Minibinder design against an Asp23/Gls24 family protein

The target is an Asp23/Gls24 family envelope stress response protein from Phoenicibacter congonensis, or possibly one domain of it. Its site comprises an N-terminal strand and the neighbouring helices and loops.

Target sequence: MTEKIEGTIDIKSGVLADLVGYAALECYGIVGVSNANSKDLFLGLLPVNRLRKGVNIDMHEDGVFVDVYVVVEYGTTISVVCANLRERVQFVLKEYVDIDNVTVNVHVTDVKAR

Starting binder, 65 residues: MKKPYFSINIEAPDDGKDGIKVYVKDENGNEKLVAVIKELPELKKFKIILTSLLKAGFKFKIRIN

Backbone model:
Amino acid sequence: MTEKIEGTIDIKSGVLADLVGYAALECYGIVGVSNANSKDLFLGLLPVNRLRKGVNIDMHEDGVFVDVYVVVEYGTTISVVCANLRERVQFVLKEYVDIDNVTVNVHVTDVKAR
Amino acid sequence: MKKPYFSINIEAPDDGKDGIKVYVKDENGNEKLVAVIKELPELKKFKIILTSLLKAGFKFKIRIN
């Protein structure tokens, strides 16, 4: 007999980019998030408050496409690191914002020793 | 006679300050800041807010802008 409260939750697309950036920083083998702009590839890692600059999100009717730019730790197996990152991003978007059908493209811009 | 209505706005400022902000908007359009997520350990606040609303039986439409 309880009426449901109607409402909306508005999420700016920049928030999604930041969430992806945060997810990448949690992954083993990821040194950090780098700028998606190719002119600045050698400038290194984005600070936590600029993570969205290393993430592009394209929302389509048939799916969500994510491009994330990262620096990977020297001595890791890059294909494994990237596969784990893709899975983490998909998990975060599903669990936090209920987004399915996510395709993640990982761009390794540099490899760096810790 | 009127159904309660809530609007939640989740945004991050472009100026590179203050992280992800969560606002609740009342029927009059007044916004109140209820959470700020600045660091990785605080990311769970975002999830807790959303899951708590869903478990309380609220019917929400999530919009990405």
């Amino acid at each position: 007999m309880t009426e449901k409260i109607e409402g909306t939750i508005d999420i700016k697309s920049g928030v999604l980019a930041d969430l992806v950036g945060y997810a990448a920083l949690e992954c083993y083998g990821i040194v950090g998030v780098s700028n998606a702009n190719s002119k600045d590839l050698f400038l290194g890692l984005l600070p936590v408050n600029r993570l969205r600059k290393g993430v592009n999100i394209d929302m389509h009717e048939d799916g969500v496409f994510v491009d994330v730019y990262v620096v990977v730790e020297y001595g890791t197996t890059i294909s494994v690191v990237c596969a784990n990152l893709r899975e983490r991003v998909q998990f975060v978007l599903k669990e936090y914002v209920d987004i399915d059908n996510v395709t993640v493209n990982v761009h390794v811009t540099d490899v760096k020793a810790r | 006679m009127k159904k309660p209505y809530f609007s939640i706005n989740i945004e991050a400022p472009d100026d590179g300050k203050d992280g992800i902000k969560v606002y609740v908007k009342d029927e009059n359009g007044n916004e109140k800041l209820v959470a700020v997520i600045k660091e990785l350990p605080e990311l769970k606040k975002f999830k807790i807010i959303l899951t708590s609303l869903l478990k309380a039986g609220f019917k929400f439409k999530i919009r990405i802008n």

All structures and binding effects described here come from computation rather than experiment. The starting binder has no reliable placement on the target. Each trial mutates the best binder so far, the incumbent, and is compared with it.

Trial 1 makes F58Y, at a loop position with no assignable contacts. The score is essentially unchanged, and the starting design stays. With the added hydroxyl the binder still cannot be placed reliably, so little is learned about this position.

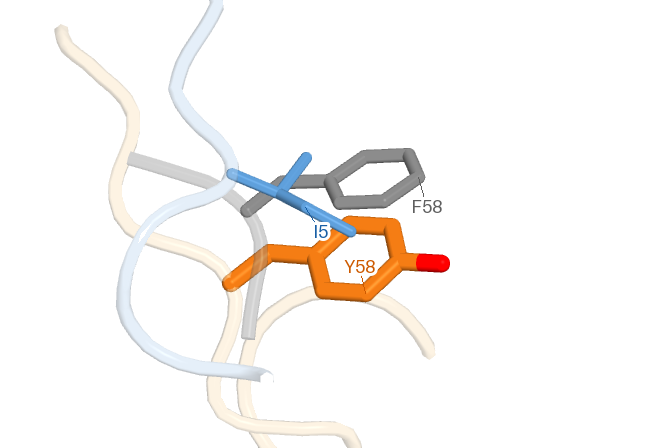
F58Y near target I5, with the old side chain gray, the new one orange and target residues blue. Dashes in these pictures mark polar contacts in a single prediction; the text goes by what most predictions agree on, which may be fewer bonds.

Trial 2 combines M1S/F6I/F46Y/L50K across the N-terminus, first strand and helix, again with no known prior contacts. The result is far superior by the score and becomes the incumbent. The binder now has a defined position: I6 forms a backbone hydrogen bond with target T8, Y46 rests on target Y96, and K50 lies against target I9, while S1 makes no consistent contact. Strand pairing and helix packing probably support each other, but no single mutation can be credited.

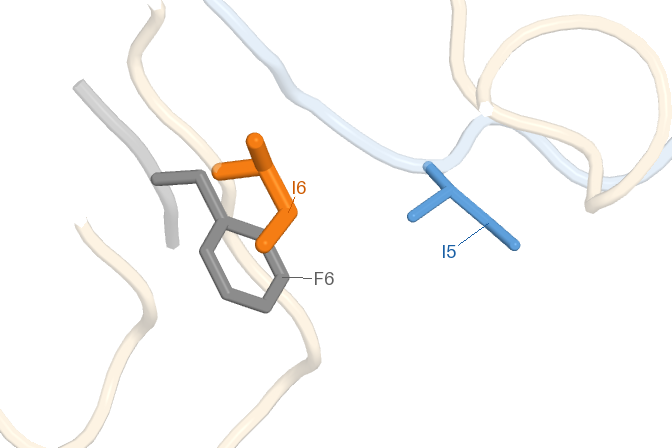
F6I beside target I5.

Trial 3 is I8Y/A12D. Binder I8 pairs its backbone with target T8 and D10 and packs against target I9, while binder A12 grazes target V15, D18 and R52. The modelled interface deteriorates sharply. Neither new residue holds a contact, binder I20 leaves target L19 and Y22, and binder L40 leaves target A23. A bulky ring may disturb the paired strand, or the new carboxylate may be repelled by target D18.

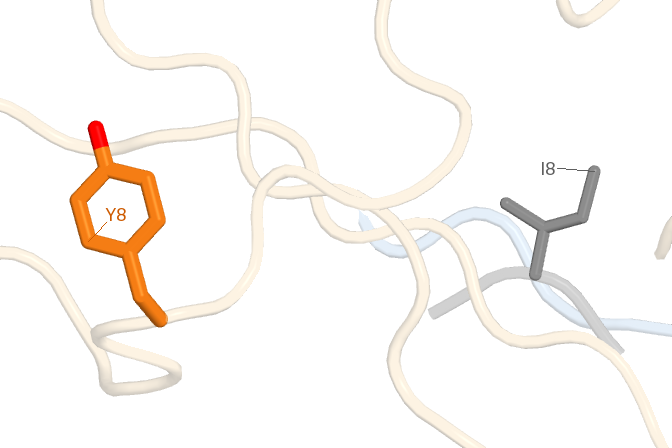
I8Y, with the earlier binder superposed on the new pose and no target residue drawn.

Trial 4 makes L43M, where the helix leucine sits against target L19 and Y96. This is a better predicted binder and takes over as incumbent. Methionine keeps the same partners, and binder D15 gains a backbone hydrogen bond to target R52. The longer, unbranched side chain may adapt more easily to this hydrophobic patch.

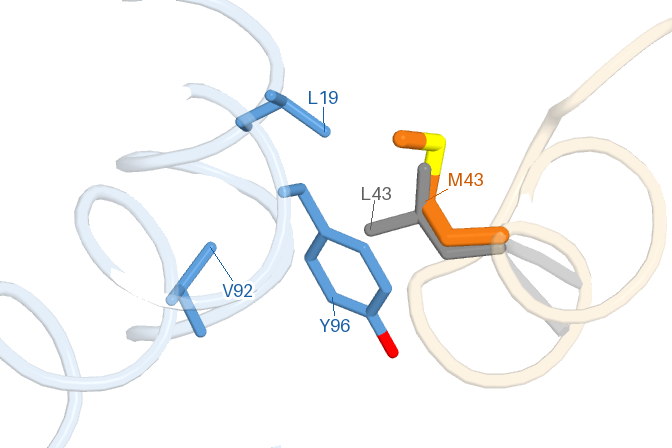
L43M among target L19, V92 and Y96.

Trial 5 introduces K3I/F58I. Binder K3 has no persistent partner, and F58 lies on target I5. The variant is inferior by the score and is dropped. I3 brushes target K4 and E6, and I58 still meets target I5. Binder I6 gains backbone pairing with target E6, and a salt bridge from binder D14 replaces the D15 bond to target R52. Losing the aromatic ring may matter, though the contacts give no clear explanation.

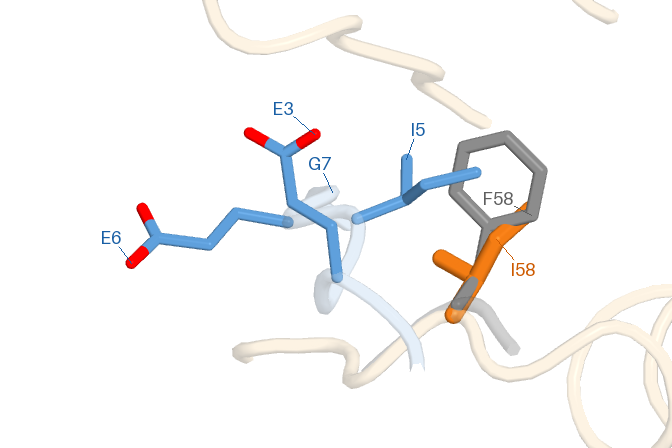
F58I with target E3, I5, E6 and G7.

Trial 6 tests L40V/P41K/M43Y/K61H. Binder L40 nestles among target Y22, A23, E26 and V92, P41 skims target E26, M43 covers target L19 and Y96, and K61 pairs with the backbone of target G7 and I9. The outcome is a much poorer predicted binder. V40 no longer reaches target V92, while the other three keep their partners. Binder D15 loses its bond to target R52, and new polar links to target R52 and D98 do not compensate. Valine may be too short, or tyrosine too bulky, for this helical surface.

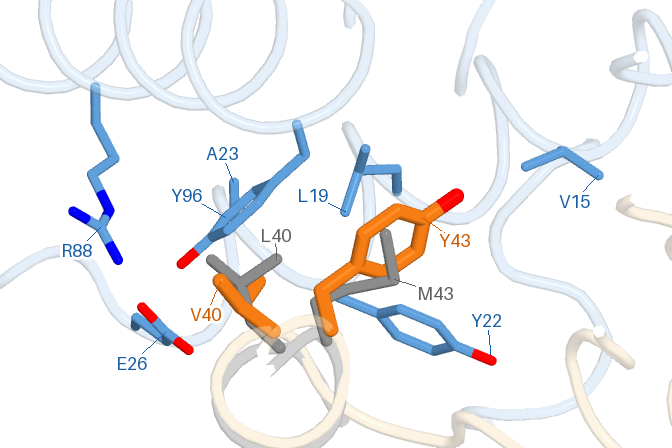
L40V/M43Y with target L19, Y22, A23, E26 and Y96.

Trial 7 pairs L40A/F60E, changing that same leucine and a fourth-strand phenylalanine that lies over target G7, T8 and I9. By the score it is far inferior. A40 loses target A23 and V92, and E60 keeps target I9 but brings a negative charge near target D98. Reduced hydrophobic burial and charge repulsion are both plausible causes, despite added backbone pairing with target E6.

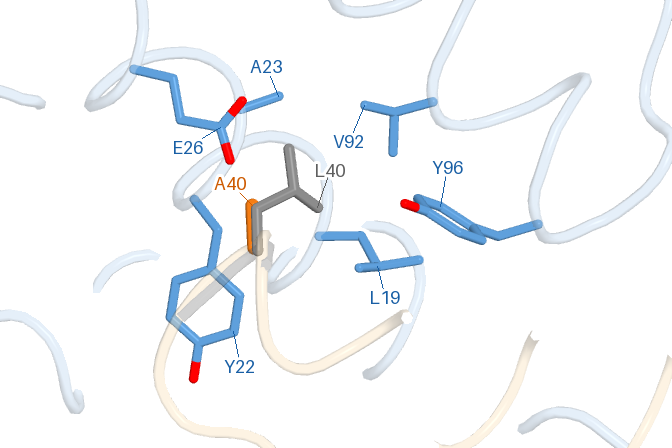
L40A facing target L19, Y22, A23, E26, V92 and Y96.

Trial 8 reverses a loop charge with E39K, where the glutamate only brushes target Y22. The modelled interface deteriorates, so E39 stays. Lysine makes the same light contact, and binder D15 loses its hydrogen bond to target R52. The local contacts do not explain the result, which may be indirect.

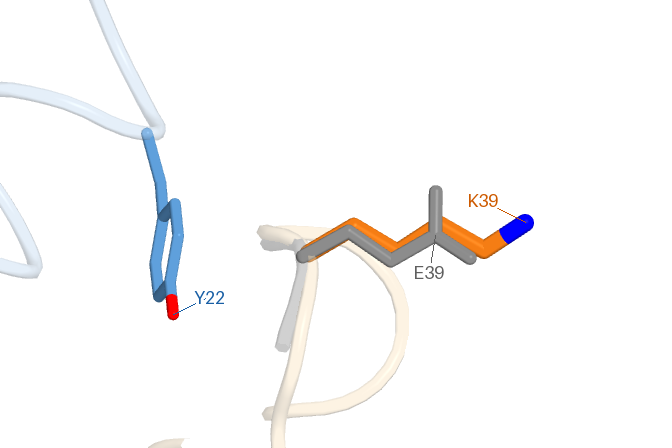
E39K next to target Y22.

Trial 9 makes P4I/F60Y. Binder P4 lightly meets target I5 and E6, and F60 covers target G7, T8 and I9. The modelled interface improves, and both mutations are carried forward. I4 packs against target E3 and I5 and pairs with the backbone of target K4 and E6, while Y60 keeps target I9 and hydrogen-bonds to target D98. Binder K2 also pairs with target K4, and binder K3 forms a salt bridge with target E6, although binder Y5 and K47 lose contacts with target T8 and Y96 respectively. Replacing proline supplies a backbone NH that probably extends the sheet, and the tyrosine hydroxyl suits a nearby carboxylate. Their contributions cannot be separated.

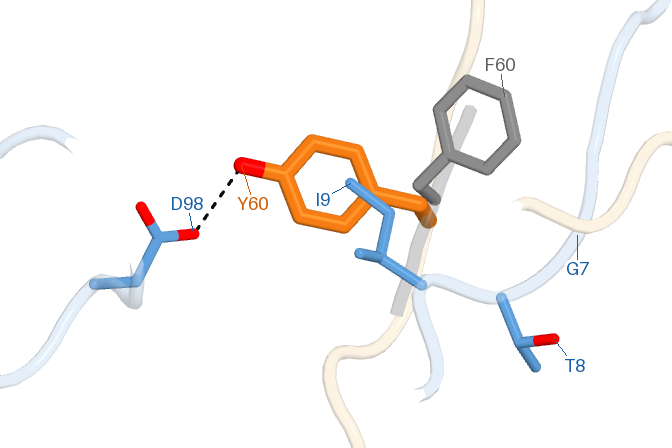
F60Y with target G7, T8, I9 and D98.

Trial 10 is A12V/I20L/L40F/F58K. Binder A12 sits at the margin near target V15, and I20 contacts target V15, D18, L19 and Y22. Binder L40 occupies its patch around target A23, and F58 spans target I5, E6, G7 and I9. The variant is far inferior by the score. It cannot be placed with confidence, perhaps because several fitted hydrophobic side chains change shape or gain charge at once.

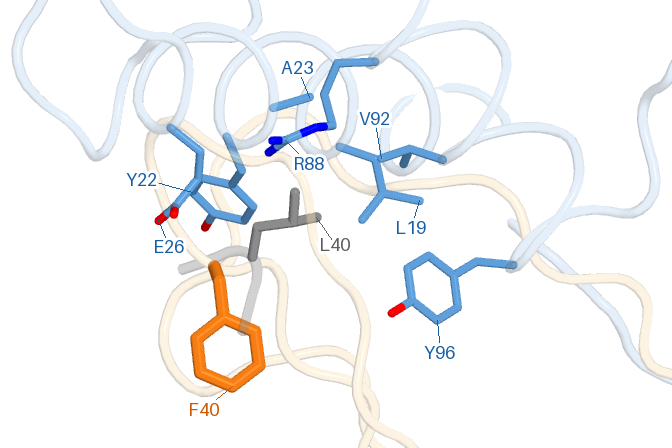
L40F, overlaid on the earlier design's pose, with target L19, Y22, A23, E26 and V92.

Trial 11 brings A12S/K17F/Y46P/R63Q. Besides the marginal A12, it changes binder K17, which touches target N49 near target R50, and Y46, which grazes target I9 and Y96. Binder R63 packs against target T8, pairs with target I9 and I11, and forms a salt bridge with target D10. Predicted binding is much poorer, and no dependable complex emerges. Proline may break the helix and glutamine cannot keep the salt bridge, but neither effect is isolated.

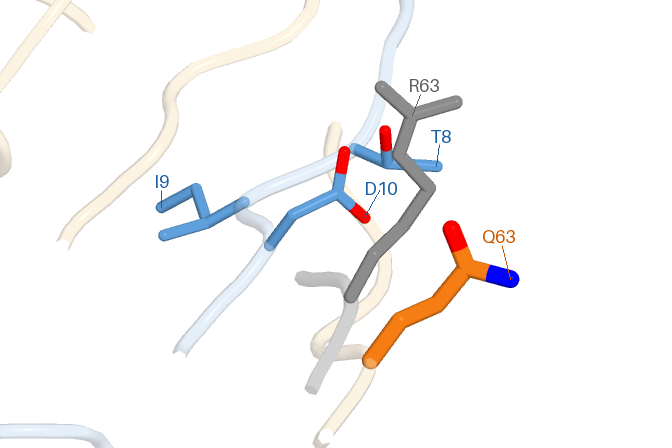
R63Q with target T8, I9 and D10.

Trial 12 makes E11D, shortening a side chain that rests against target K12. The score stays about level, and the incumbent is retained. Aspartate keeps both the contact and the negative charge, which suggests that this difference in length matters little.

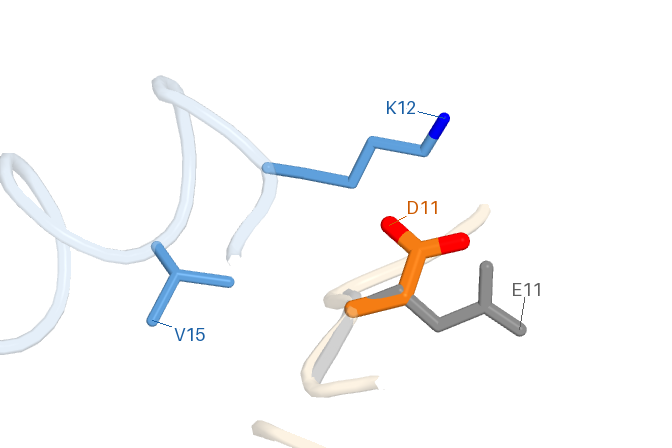
E11D near target K12 and V15.

Trial 13 combines N9H/F58I. Binder N9 has only a glancing contact with target D10, whereas F58 spreads over target I5, E6, G7 and I9. The modelled interface deteriorates greatly. H9 reaches target K12, but I58 retains only target I5, and binder K2 and I4 lose their pairing with target K4. Together with trial 5, this suggests that the broad ring supports this end of the sheet, although F58I is never tested alone.

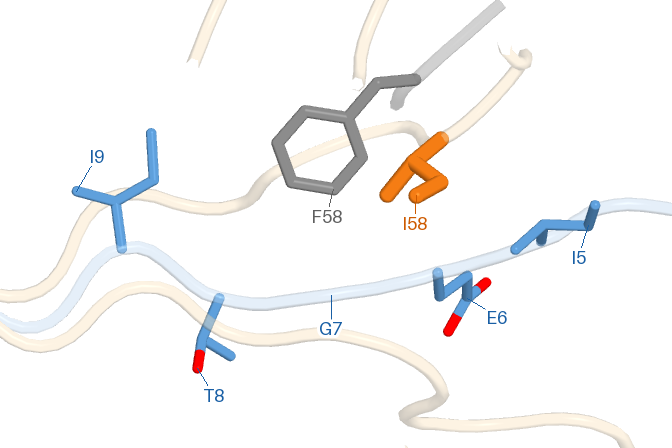
F58I along target I5, E6, G7, T8 and I9.

Trial 14 tests A12E/Y46I, at positions in light contact with the target: A12 with target V15, D18 and R52, and Y46 with target I9 and Y96. This is a far poorer predicted binder. E12 lies against target K12 and G14, and I46 only skims target Y96. Binder D15, I20 and L40 lose contacts with target R52, L19 and A23 respectively. The resemblance to trial 3 suggests that a larger, acidic residue at binder position 12 displaces the neighbouring packing.

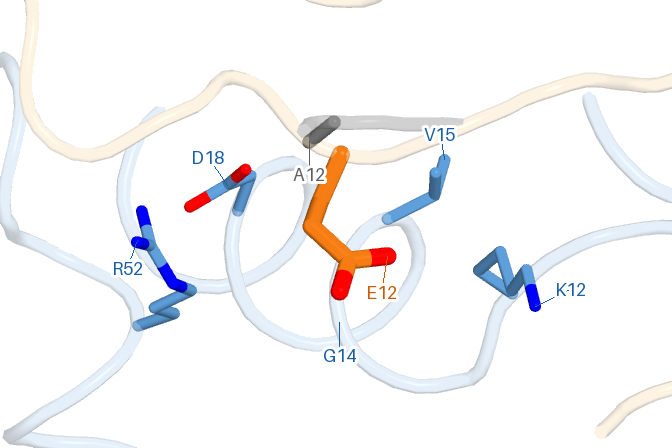
A12E with target K12, G14, V15, D18 and R52.

Trial 15 makes Y5P in the first strand, where tyrosine lies over target G7. By the score, the variant is greatly inferior. P5 merely grazes target E6, binder K2 loses its pairing with target K4, and binder K3 loses its salt bridge to target E6. Proline probably distorts the paired strand, besides removing the aromatic contact.

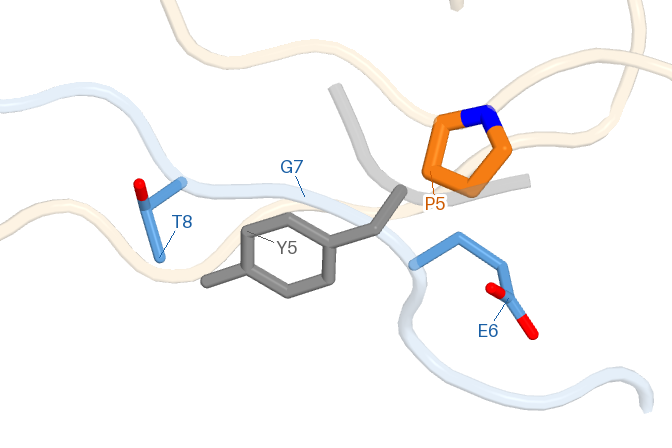
Y5P beside target E6, G7 and T8.

Trial 16 is I10F/E39K. Binder I10 pairs with the backbone of target D10 and K12 and packs against target I11 and V15, while E39 sits near the like charge of target E26. Predicted binding is far poorer, and the binder has no reliable placement. E39K alone costs less on an earlier incumbent, so crowding by phenylalanine may account for the additional loss.

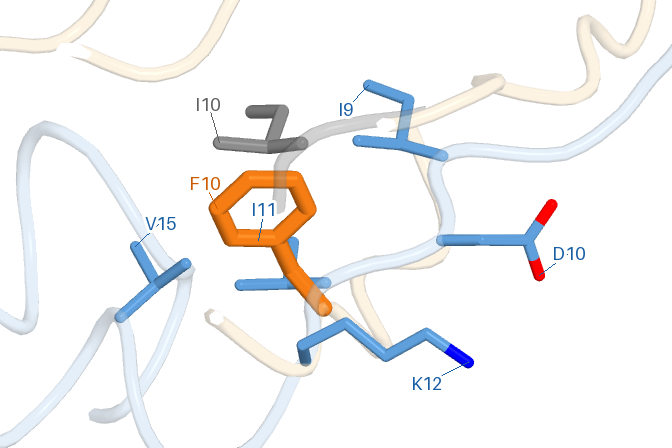
I10F, overlaid on the earlier design's pose, with target I9, D10, I11, K12 and V15.

The best design overall is the one from trial 9. It carries M1S/P4I/F6I/L43M/F46Y/L50K/F60Y, is far superior to the start by the score, and has a confidently predicted interface.

Final sequence: SKKIYISINIEAPDDGKDGIKVYVKDENGNEKLVAVIKELPEMKKYKIIKTSLLKAGFKYKIRIN

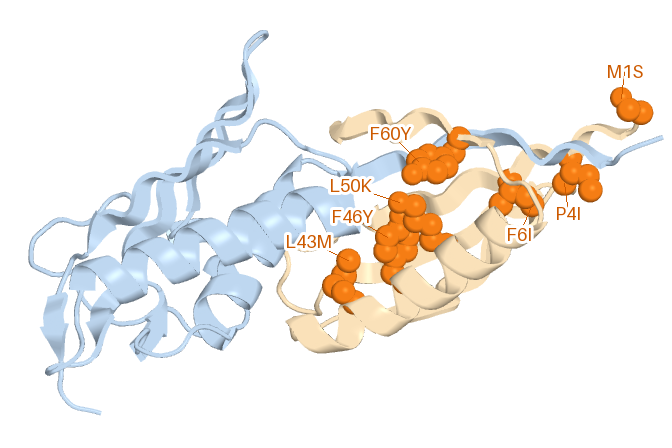
The whole final complex, with the target pale blue, the binder pale orange and side chains that differ from the start as orange spheres.

The predictions favor a binder that pairs with both edges of the target's N-terminal strand. Binder positions 2, 4, 6, 8 and 10 supply backbone bonds on one side, with isoleucine at all but the first, and positions 59, 61, 63 and 65 do so on the other. An aromatic ring at binder 58 and tyrosine at 60 appear to suit the strand's surface. Against the target helices, the models favor medium-sized hydrophobic side chains, namely binder I20, L40 and M43, of which only methionine is supported by an isolated mutation. Binder K3, D15, K47, K50 and R63 add salt bridges to target E6, R52, E95, D98 and D10 respectively.

The predictions disfavor proline within the binder's paired first strand and lysine at 39. On the weaker evidence of combined mutations, they also argue against aromatic bulk at binder 8 or 10, enlarging A12, resizing L40, and placing an acid at 60 beside target D98.